Mutations in a minibinder against bacterial DNA topoisomerase I

The target is bacterial DNA topoisomerase I, represented by this sequence: MSCPECKEGYLTERRSGRGKIFFGCNRYPDCKFAAWDRPLAEPCPTCASPYLLQKFSKRDGPYVACPNKECDYRREITEQPGGPGGSPEASSAA

The starting minibinder has this sequence: GPPPVYEEYGVPAPRSVRKNIRKFRREVIRRVREVLEERGEDAKRISLEILNYRVDEDNDSVDVILFARPKGRPPYLLIAYIKGDKLVAVEVVN

Folding the sequences together gives this model.
Amino acid sequence: MSCPECKEGYLTERRSGRGKIFFGCNRYPDCKFAAWDRPLAEPCPTCASPYLLQKFSKRDGPYVACPNKECDYRREITEQPGGPGGSPEASSAA
Amino acid sequence: GPPPVYEEYGVPAPRSVRKNIRKFRREVIRRVREVLEERGEDAKRISLEILNYRVDEDNDSVDVILFARPKGRPPYLLIAYIKGDKLVAVEVVN
Repeated sequence: MSCPECKEGYLTERRSGRGKIFFGCNRYPDCKFAAWDRPLAEPCPTCASPYLLQKFSKRDGPYVACPNKECDYRREITEQPGGPGGSPEASSAA
Repeated sequence: GPPPVYEEYGVPAPRSVRKNIRKFRREVIRRVREVLEERGEDAKRISLEILNYRVDEDNDSVDVILFARPKGRPPYLLIAYIKGDKLVAVEVVN
């Protein structure tokens, strides 16, 4: 996915020392984009965000949400054949 | 295990972050500076900026990614781990 902040780089998966996964721009440190949840190249239909986030809820399964903290757009993802094994990468309860 | 040395550095509780984001940002940055000073850094000469955070209300935690720009040195990333109202760990991400 192209970086939604600089539009010149691409996002890479990075890992913290505690094993947490986050996503950053390959042009770091020239581009400081960073996200805990996996970005999707899909604009928010409610606000101006050029991307959405792939998230997971223990109650509802995989879903999509807006990264804008003032926007509460949310869309659930229909489960795919194969059940739980097809879940997107999302933070889970410890 | 024993509590981290940062237990006395209170930060806003995770569920209150959305209600007062300016206070949350100020307190997290202030506490991270104190940790950096304890590790021998001259934190007054380090610019800190929160890039992203993720609230986990089920575990009463927040994970924060920060951009650190020390004067005359290359920038780096920090992750601040908050549990409840306490900063429990700060790690440098390379």

All structures and binding outcomes here are computed predictions, and none has been measured experimentally.

The first mutant, K23R, changes a residue in the binder's second helix that makes no lasting contact with the target. Bearing this substitution, the binder is predicted to bind with essentially unchanged strength. The arginine finds no partner either, and the starting design remains the running best.

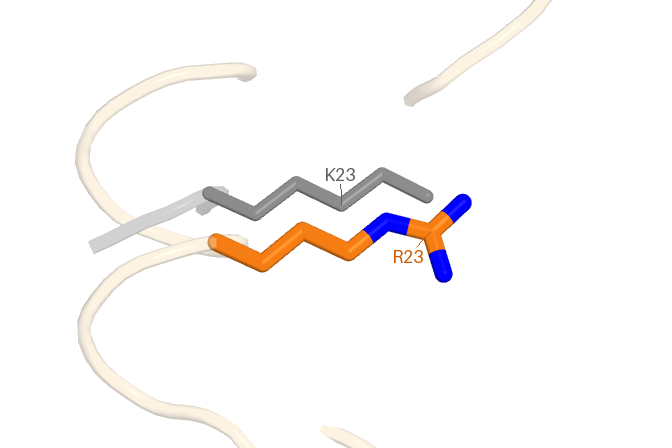
K23R is shown with the old side chain gray and the new one orange; target residues, blue in the close-ups, are too distant to appear here. Dashes in these pictures mark polar contacts in a single prediction; some don't hold up in repeat predictions, and the text doesn't count them.

In L51H/D63F, the first-strand leucine rests against target K32 and A34, while the second-strand aspartate forms a salt bridge with target K20 and a backbone hydrogen bond with W36. The predicted binding outlook is negative. H51 only grazes the target, F63 keeps the backbone bond but cannot pair with the lysine's charge, and the binder shifts. Either loss could be responsible.

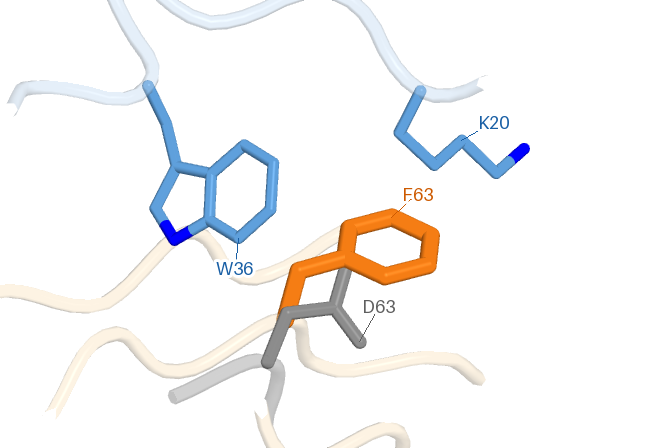
D63F is shown with target K20 and W36.

Y53F/I65F/P75E alters a first-strand tyrosine touching target K69, a second-strand isoleucine lying against F22, A34 and W36, and a loop proline touching P29. When binding is modelled, this variant holds the target about as strongly as the running best. The binder shifts: F53 leaves K69, F65 adds A35 to its contacts, and E75 meets K32. Gains and losses may cancel, and the mutations are not kept.

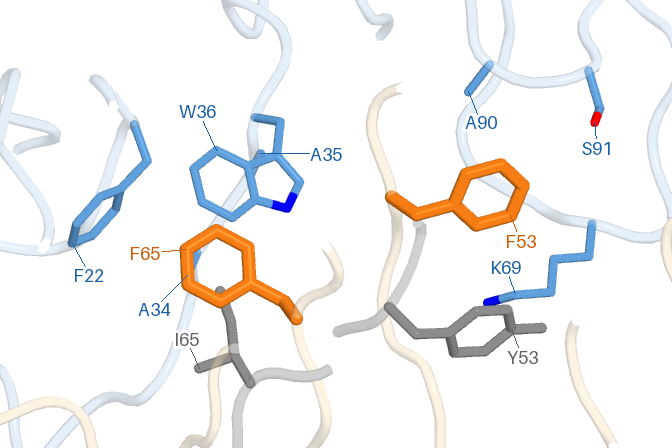
I65F and Y53F are shown with target residues including F22, A34, W36 and K69.

V64L/R69K changes two residues of the binder's second strand, one brushing target W36 and the other without a stable contact. The variant is predicted to bind about as well as the running best, which stays in place. Both replacements remain peripheral, which probably explains their lack of effect.

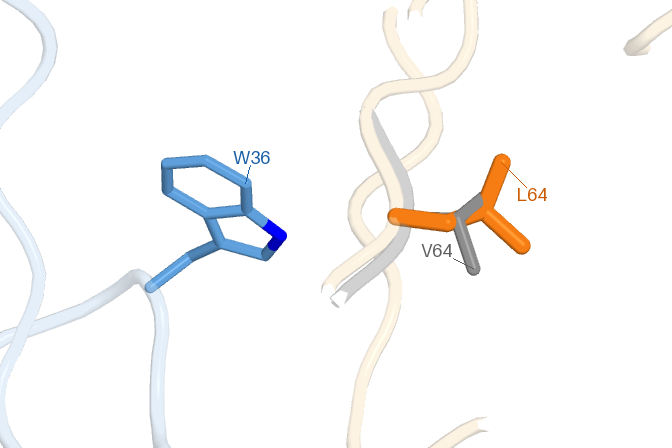
V64L is shown with target W36.

L51F/R54K/V64E replaces the leucine beside target K32 and A34, a first-strand arginine that lies against W36 and pairs with D37, and the valine near W36. Bearing these substitutions, the binder is expected to bind less strongly. It shifts position, F51 only skims A34, K54 lacks the salt bridge, and E64 has no lasting contact. A loosened first strand is a plausible cause.

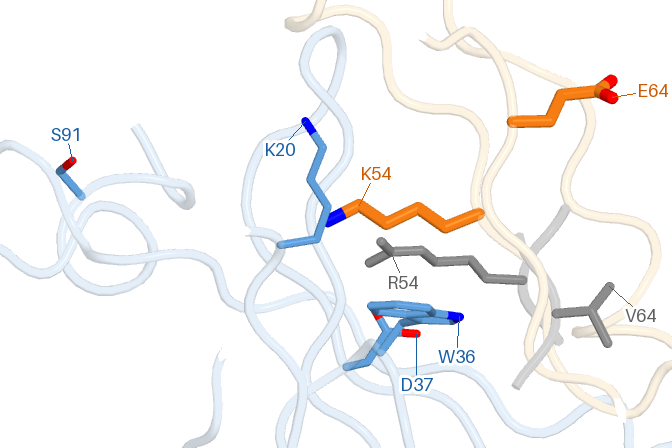
R54K and V64E are shown with target residues including K20, W36 and D37.

R22K/N52D changes a second-helix arginine without steady target contacts and a first-strand asparagine that touches target A34 and A35 and hydrogen-bonds to the W36 backbone. The computed outlook for binding is positive, and this mutant becomes the running best. D52 keeps the hydrogen bond and adds a salt bridge to target K69, while binder K22 makes no contact. The new charge pair is the likelier explanation, although neither mutation is tested alone.

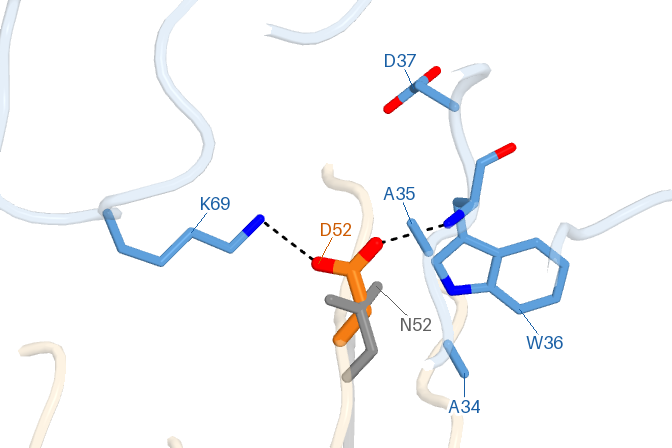
N52D is shown with target A34, A35, W36, D37 and K69.

In E49R/I65M, the first-strand glutamate forms a salt bridge with target K32, and the isoleucine sits against F22, A34 and W36. In the model, the variant binds less strongly than the running best. M65 retains those three contacts, whereas R49 puts a positive charge beside K32. Repulsion in place of attraction probably contributes, though the flexible methionine may also carry a cost.

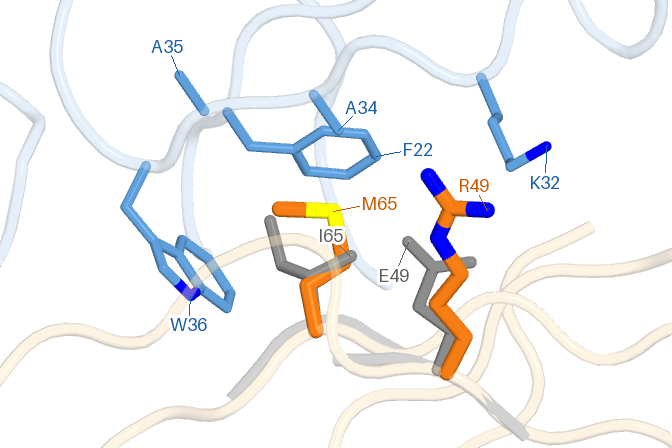
I65M and E49R are shown with target residues including F22, K32, A34 and W36.

D52Y/I65W/Y76F replaces the aspartate paired with target K69, the isoleucine against F22, A34 and W36, and a third-strand tyrosine that grazes Y28. The variant is predicted to bind far less avidly than the running best. It cannot be placed reliably on the target, so its contacts are unknown. Two bulky rings may crowd the interface, and the charge at position 52 is gone.

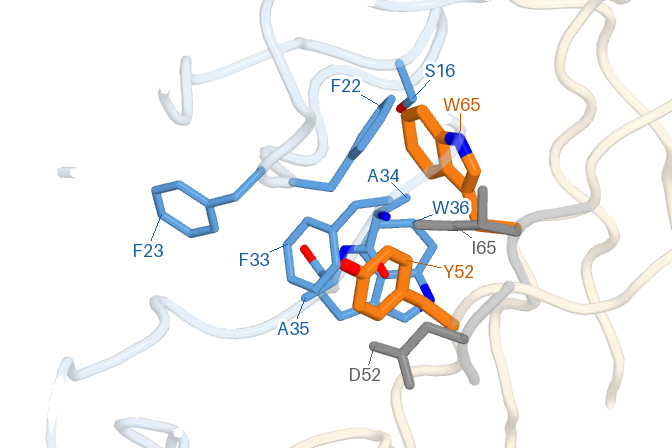
D52Y and I65W, laid onto the earlier design's pose, are shown with target residues including F22, A34, A35 and W36.

F67H/I79V changes a second-strand phenylalanine touching target Y28 and K32 and a third-strand isoleucine touching S16, F22 and W36. With these substitutions, predicted binding strength is about the same, and the running best stands. H67 keeps both contacts and hydrogen-bonds to Y28, while the shorter V79 no longer reaches F22. The added bond may offset the lost packing.

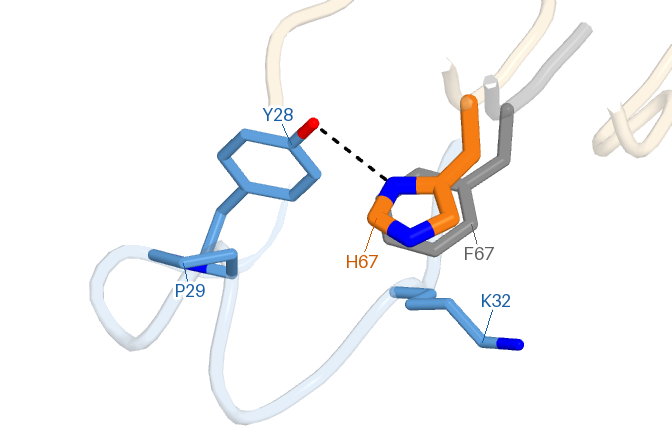
F67H is shown with target Y28, P29 and K32.

I65Y changes only the isoleucine that meets target F22, A34 and W36. The predicted outlook is strongly negative. Tyrosine reaches the same three residues, but the binder shifts, and its L51 and D52 lose contact with target A34 and A35, respectively. Since phenylalanine was tolerated here in a triple mutant, the trouble may be the hydroxyl, which adds length and polarity in a hydrophobic site.

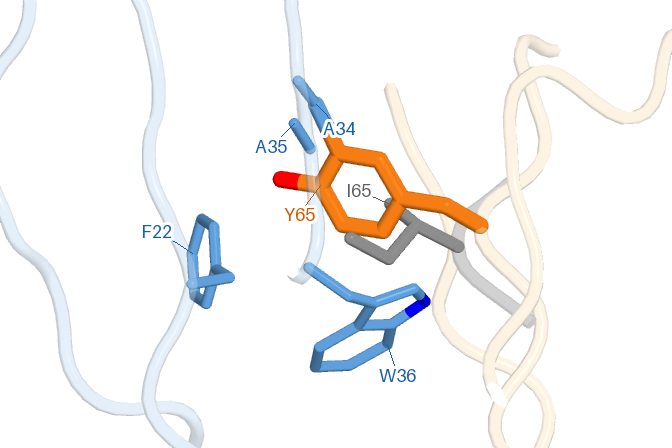
I65Y is shown with target F22, A34, A35 and W36.

Y53D/R54K/P75W alters the tyrosine that touches target K69 and shares a backbone hydrogen bond with it, the arginine paired with D37, and the proline against P29. Assessed computationally, the variant binds less strongly than the running best. K54 holds D37 and W75 reaches Y28 and P29, but D53 takes over the K69 salt bridge from D52, and binder Y81 loses its hydrogen bond to target S16. The extra acid seems merely to exchange one charge pair for another.

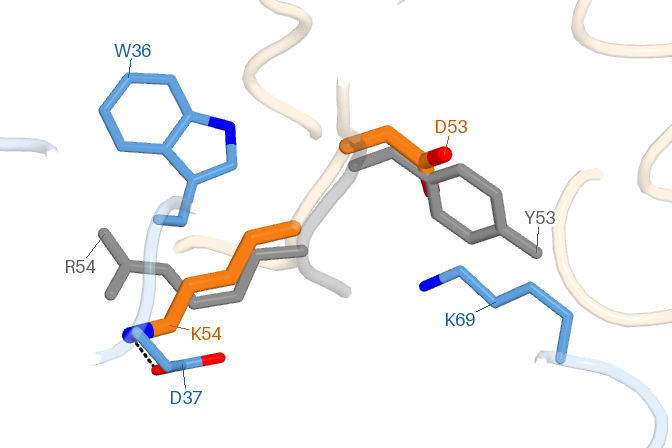
R54K and Y53D are shown with target W36, D37 and K69.

R18M/I65Q/P75E replaces a first-helix arginine that pairs with target D72 and hydrogen-bonds to the K69 backbone, along with the isoleucine against F22, A34 and W36 and the proline against P29. The variant is expected to bind far less avidly than the running best. No trustworthy arrangement of the complex emerges. Losing the arginine's charge and putting a polar amide in the hydrophobic site are both plausible causes.

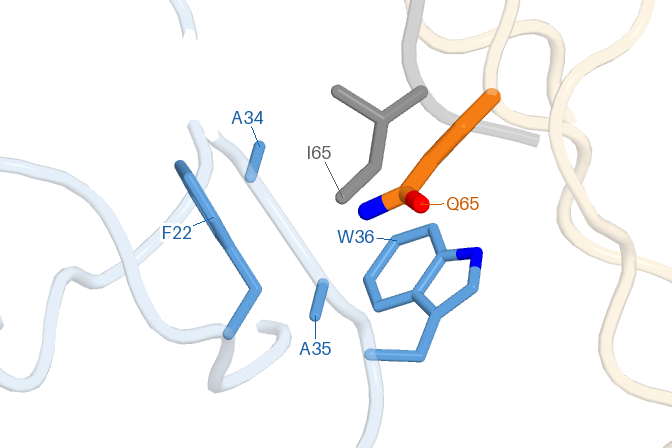
I65Q is shown with target F22, A34, A35 and W36.

G10I changes a binder loop glycine with no lasting target contact. Bearing this substitution, the binder is predicted to bind more strongly, and it becomes the running best. The isoleucine makes no stable contact either, so the interface does not explain the gain. It might restrict the loop's flexibility.

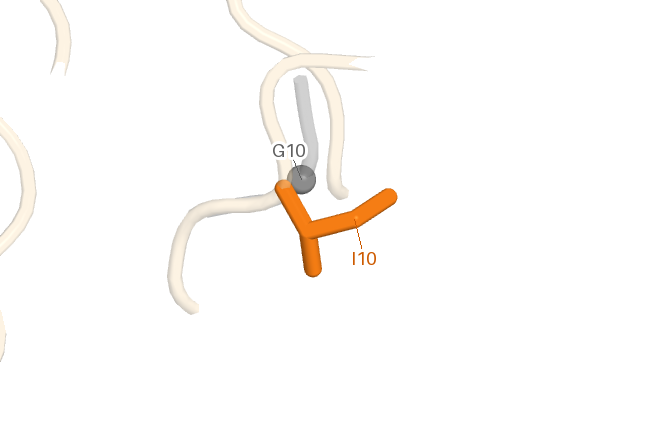
G10I is shown, with no target residue close enough to draw.

K44S alters another binder loop residue that does not engage the target. The computed binding outlook is neutral. The serine is likewise without a partner, suggesting that this charge matters little, and the mutation is not retained.

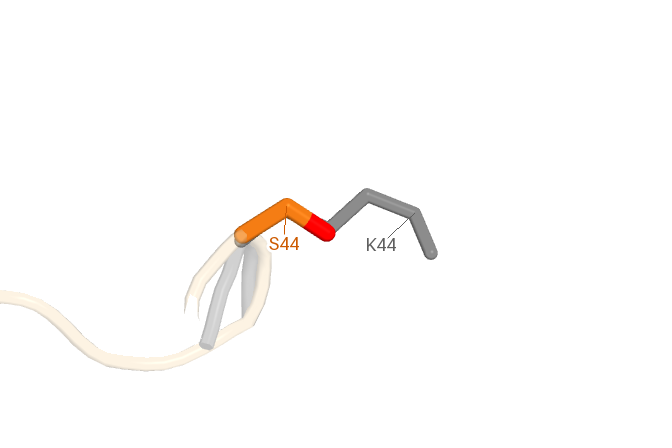
K44S is shown without any nearby target residue.

Y6S/R69K/L87I changes binder residues in a loop, the second strand and the fourth strand, none in steady contact with the target. When binding is modelled, the variant binds more strongly than the running best and replaces it. The new residues also stay clear of the target, so contacts offer no explanation, and no single mutation can be credited.

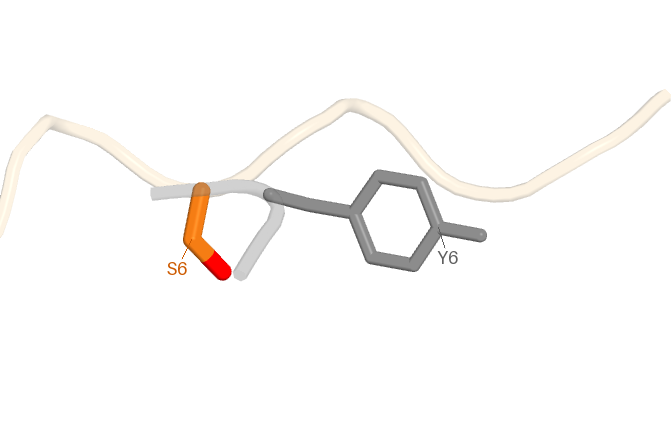
Y6S is shown, with no target residue in range.

I21P replaces a second-helix isoleucine that rests against target K69 and E70. The variant is predicted to bind less avidly than the running best. Proline only brushes K69 and loses E70. The reduced packing probably matters, and the lack of a backbone amide hydrogen may also disturb the helix.

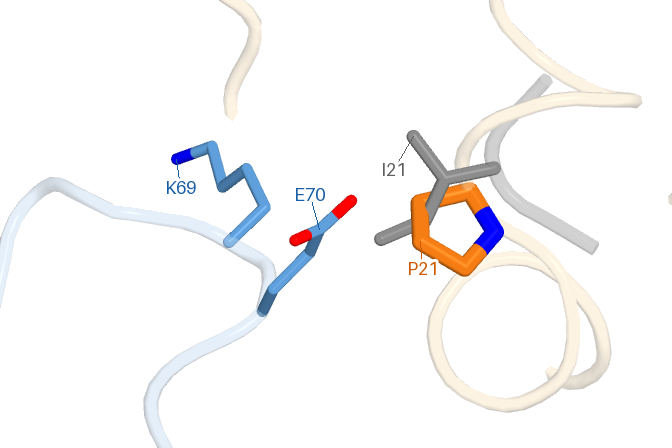
I21P is shown with target K69 and E70.

D52W/Y81W replaces the aspartate that bonds to target K69 and the W36 backbone, and a third-strand tyrosine that hydrogen-bonds to target S16 and touches R18 and K20. Bearing these substitutions, the binder is expected to bind far less strongly. Its placement is too uncertain to assign contacts. As with D52Y, a large ring may fit poorly at position 52, though the loss of the Y81 hydroxyl could also count.

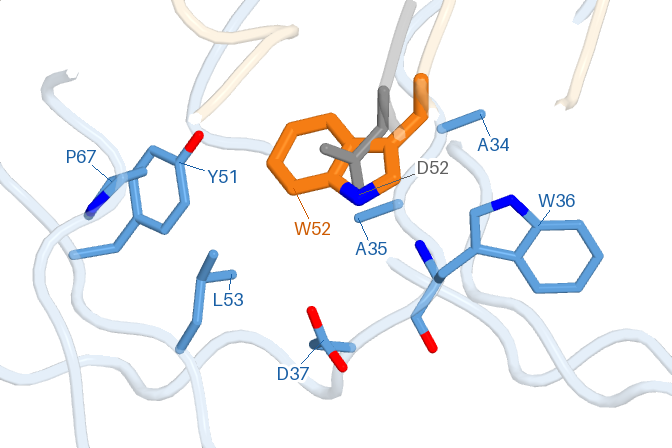
D52W is shown with target residues including A34, A35, W36 and D37.

The best design overall carries Y6S/G10I/R22K/N52D/R69K/L87I. It is predicted to bind far more strongly than the starting design, with a confidently modelled interface, and has this sequence: GPPPVSEEYIVPAPRSVRKNIKKFRREVIRRVREVLEERGEDAKRISLEILDYRVDEDNDSVDVILFAKPKGRPPYLLIAYIKGDKIVAVEVVN

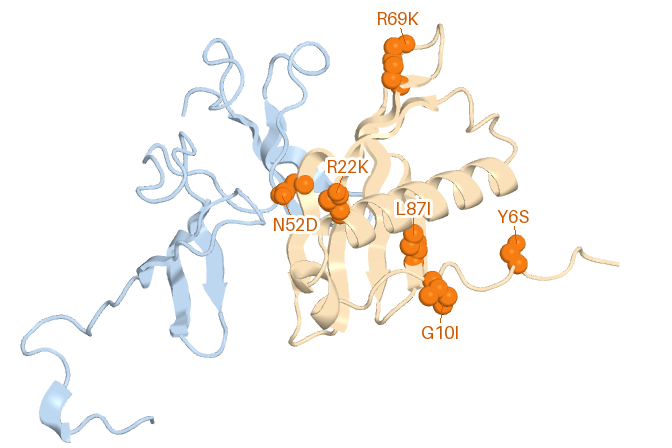
The final complex is shown with the target pale blue, the binder pale orange and the side chains that differ from the start as orange spheres.

The predictions favor a binder sheet that covers target F22, A34 and W36 with hydrophobic side chains. Binder I65 is central, flanked by L51, L77, I79 and V93. Isoleucine suits position 65, and phenylalanine is tolerated in one combination, whereas tyrosine alone and every mutant containing tryptophan or glutamine there fare far worse. Position 67 appears to accept phenylalanine or histidine against target Y28, and position 21 favors isoleucine over proline.

Around this patch, the predictions favor complementary charges: binder E49, D52 and D63 facing target K32, K69 and K20, and binder R18 and R54 facing target D72 and D37. Hydrogen bonds from binder D52 and D63 to target W36, and from binder Y81 to target S16, also persist in the best design. Most evidence for these preferences comes from combined mutations, but it argues against bulky rings at position 52, a positive charge at 49, and removal of the established salt bridges. Changes away from the interface can also improve predicted binding, for reasons the contacts do not reveal.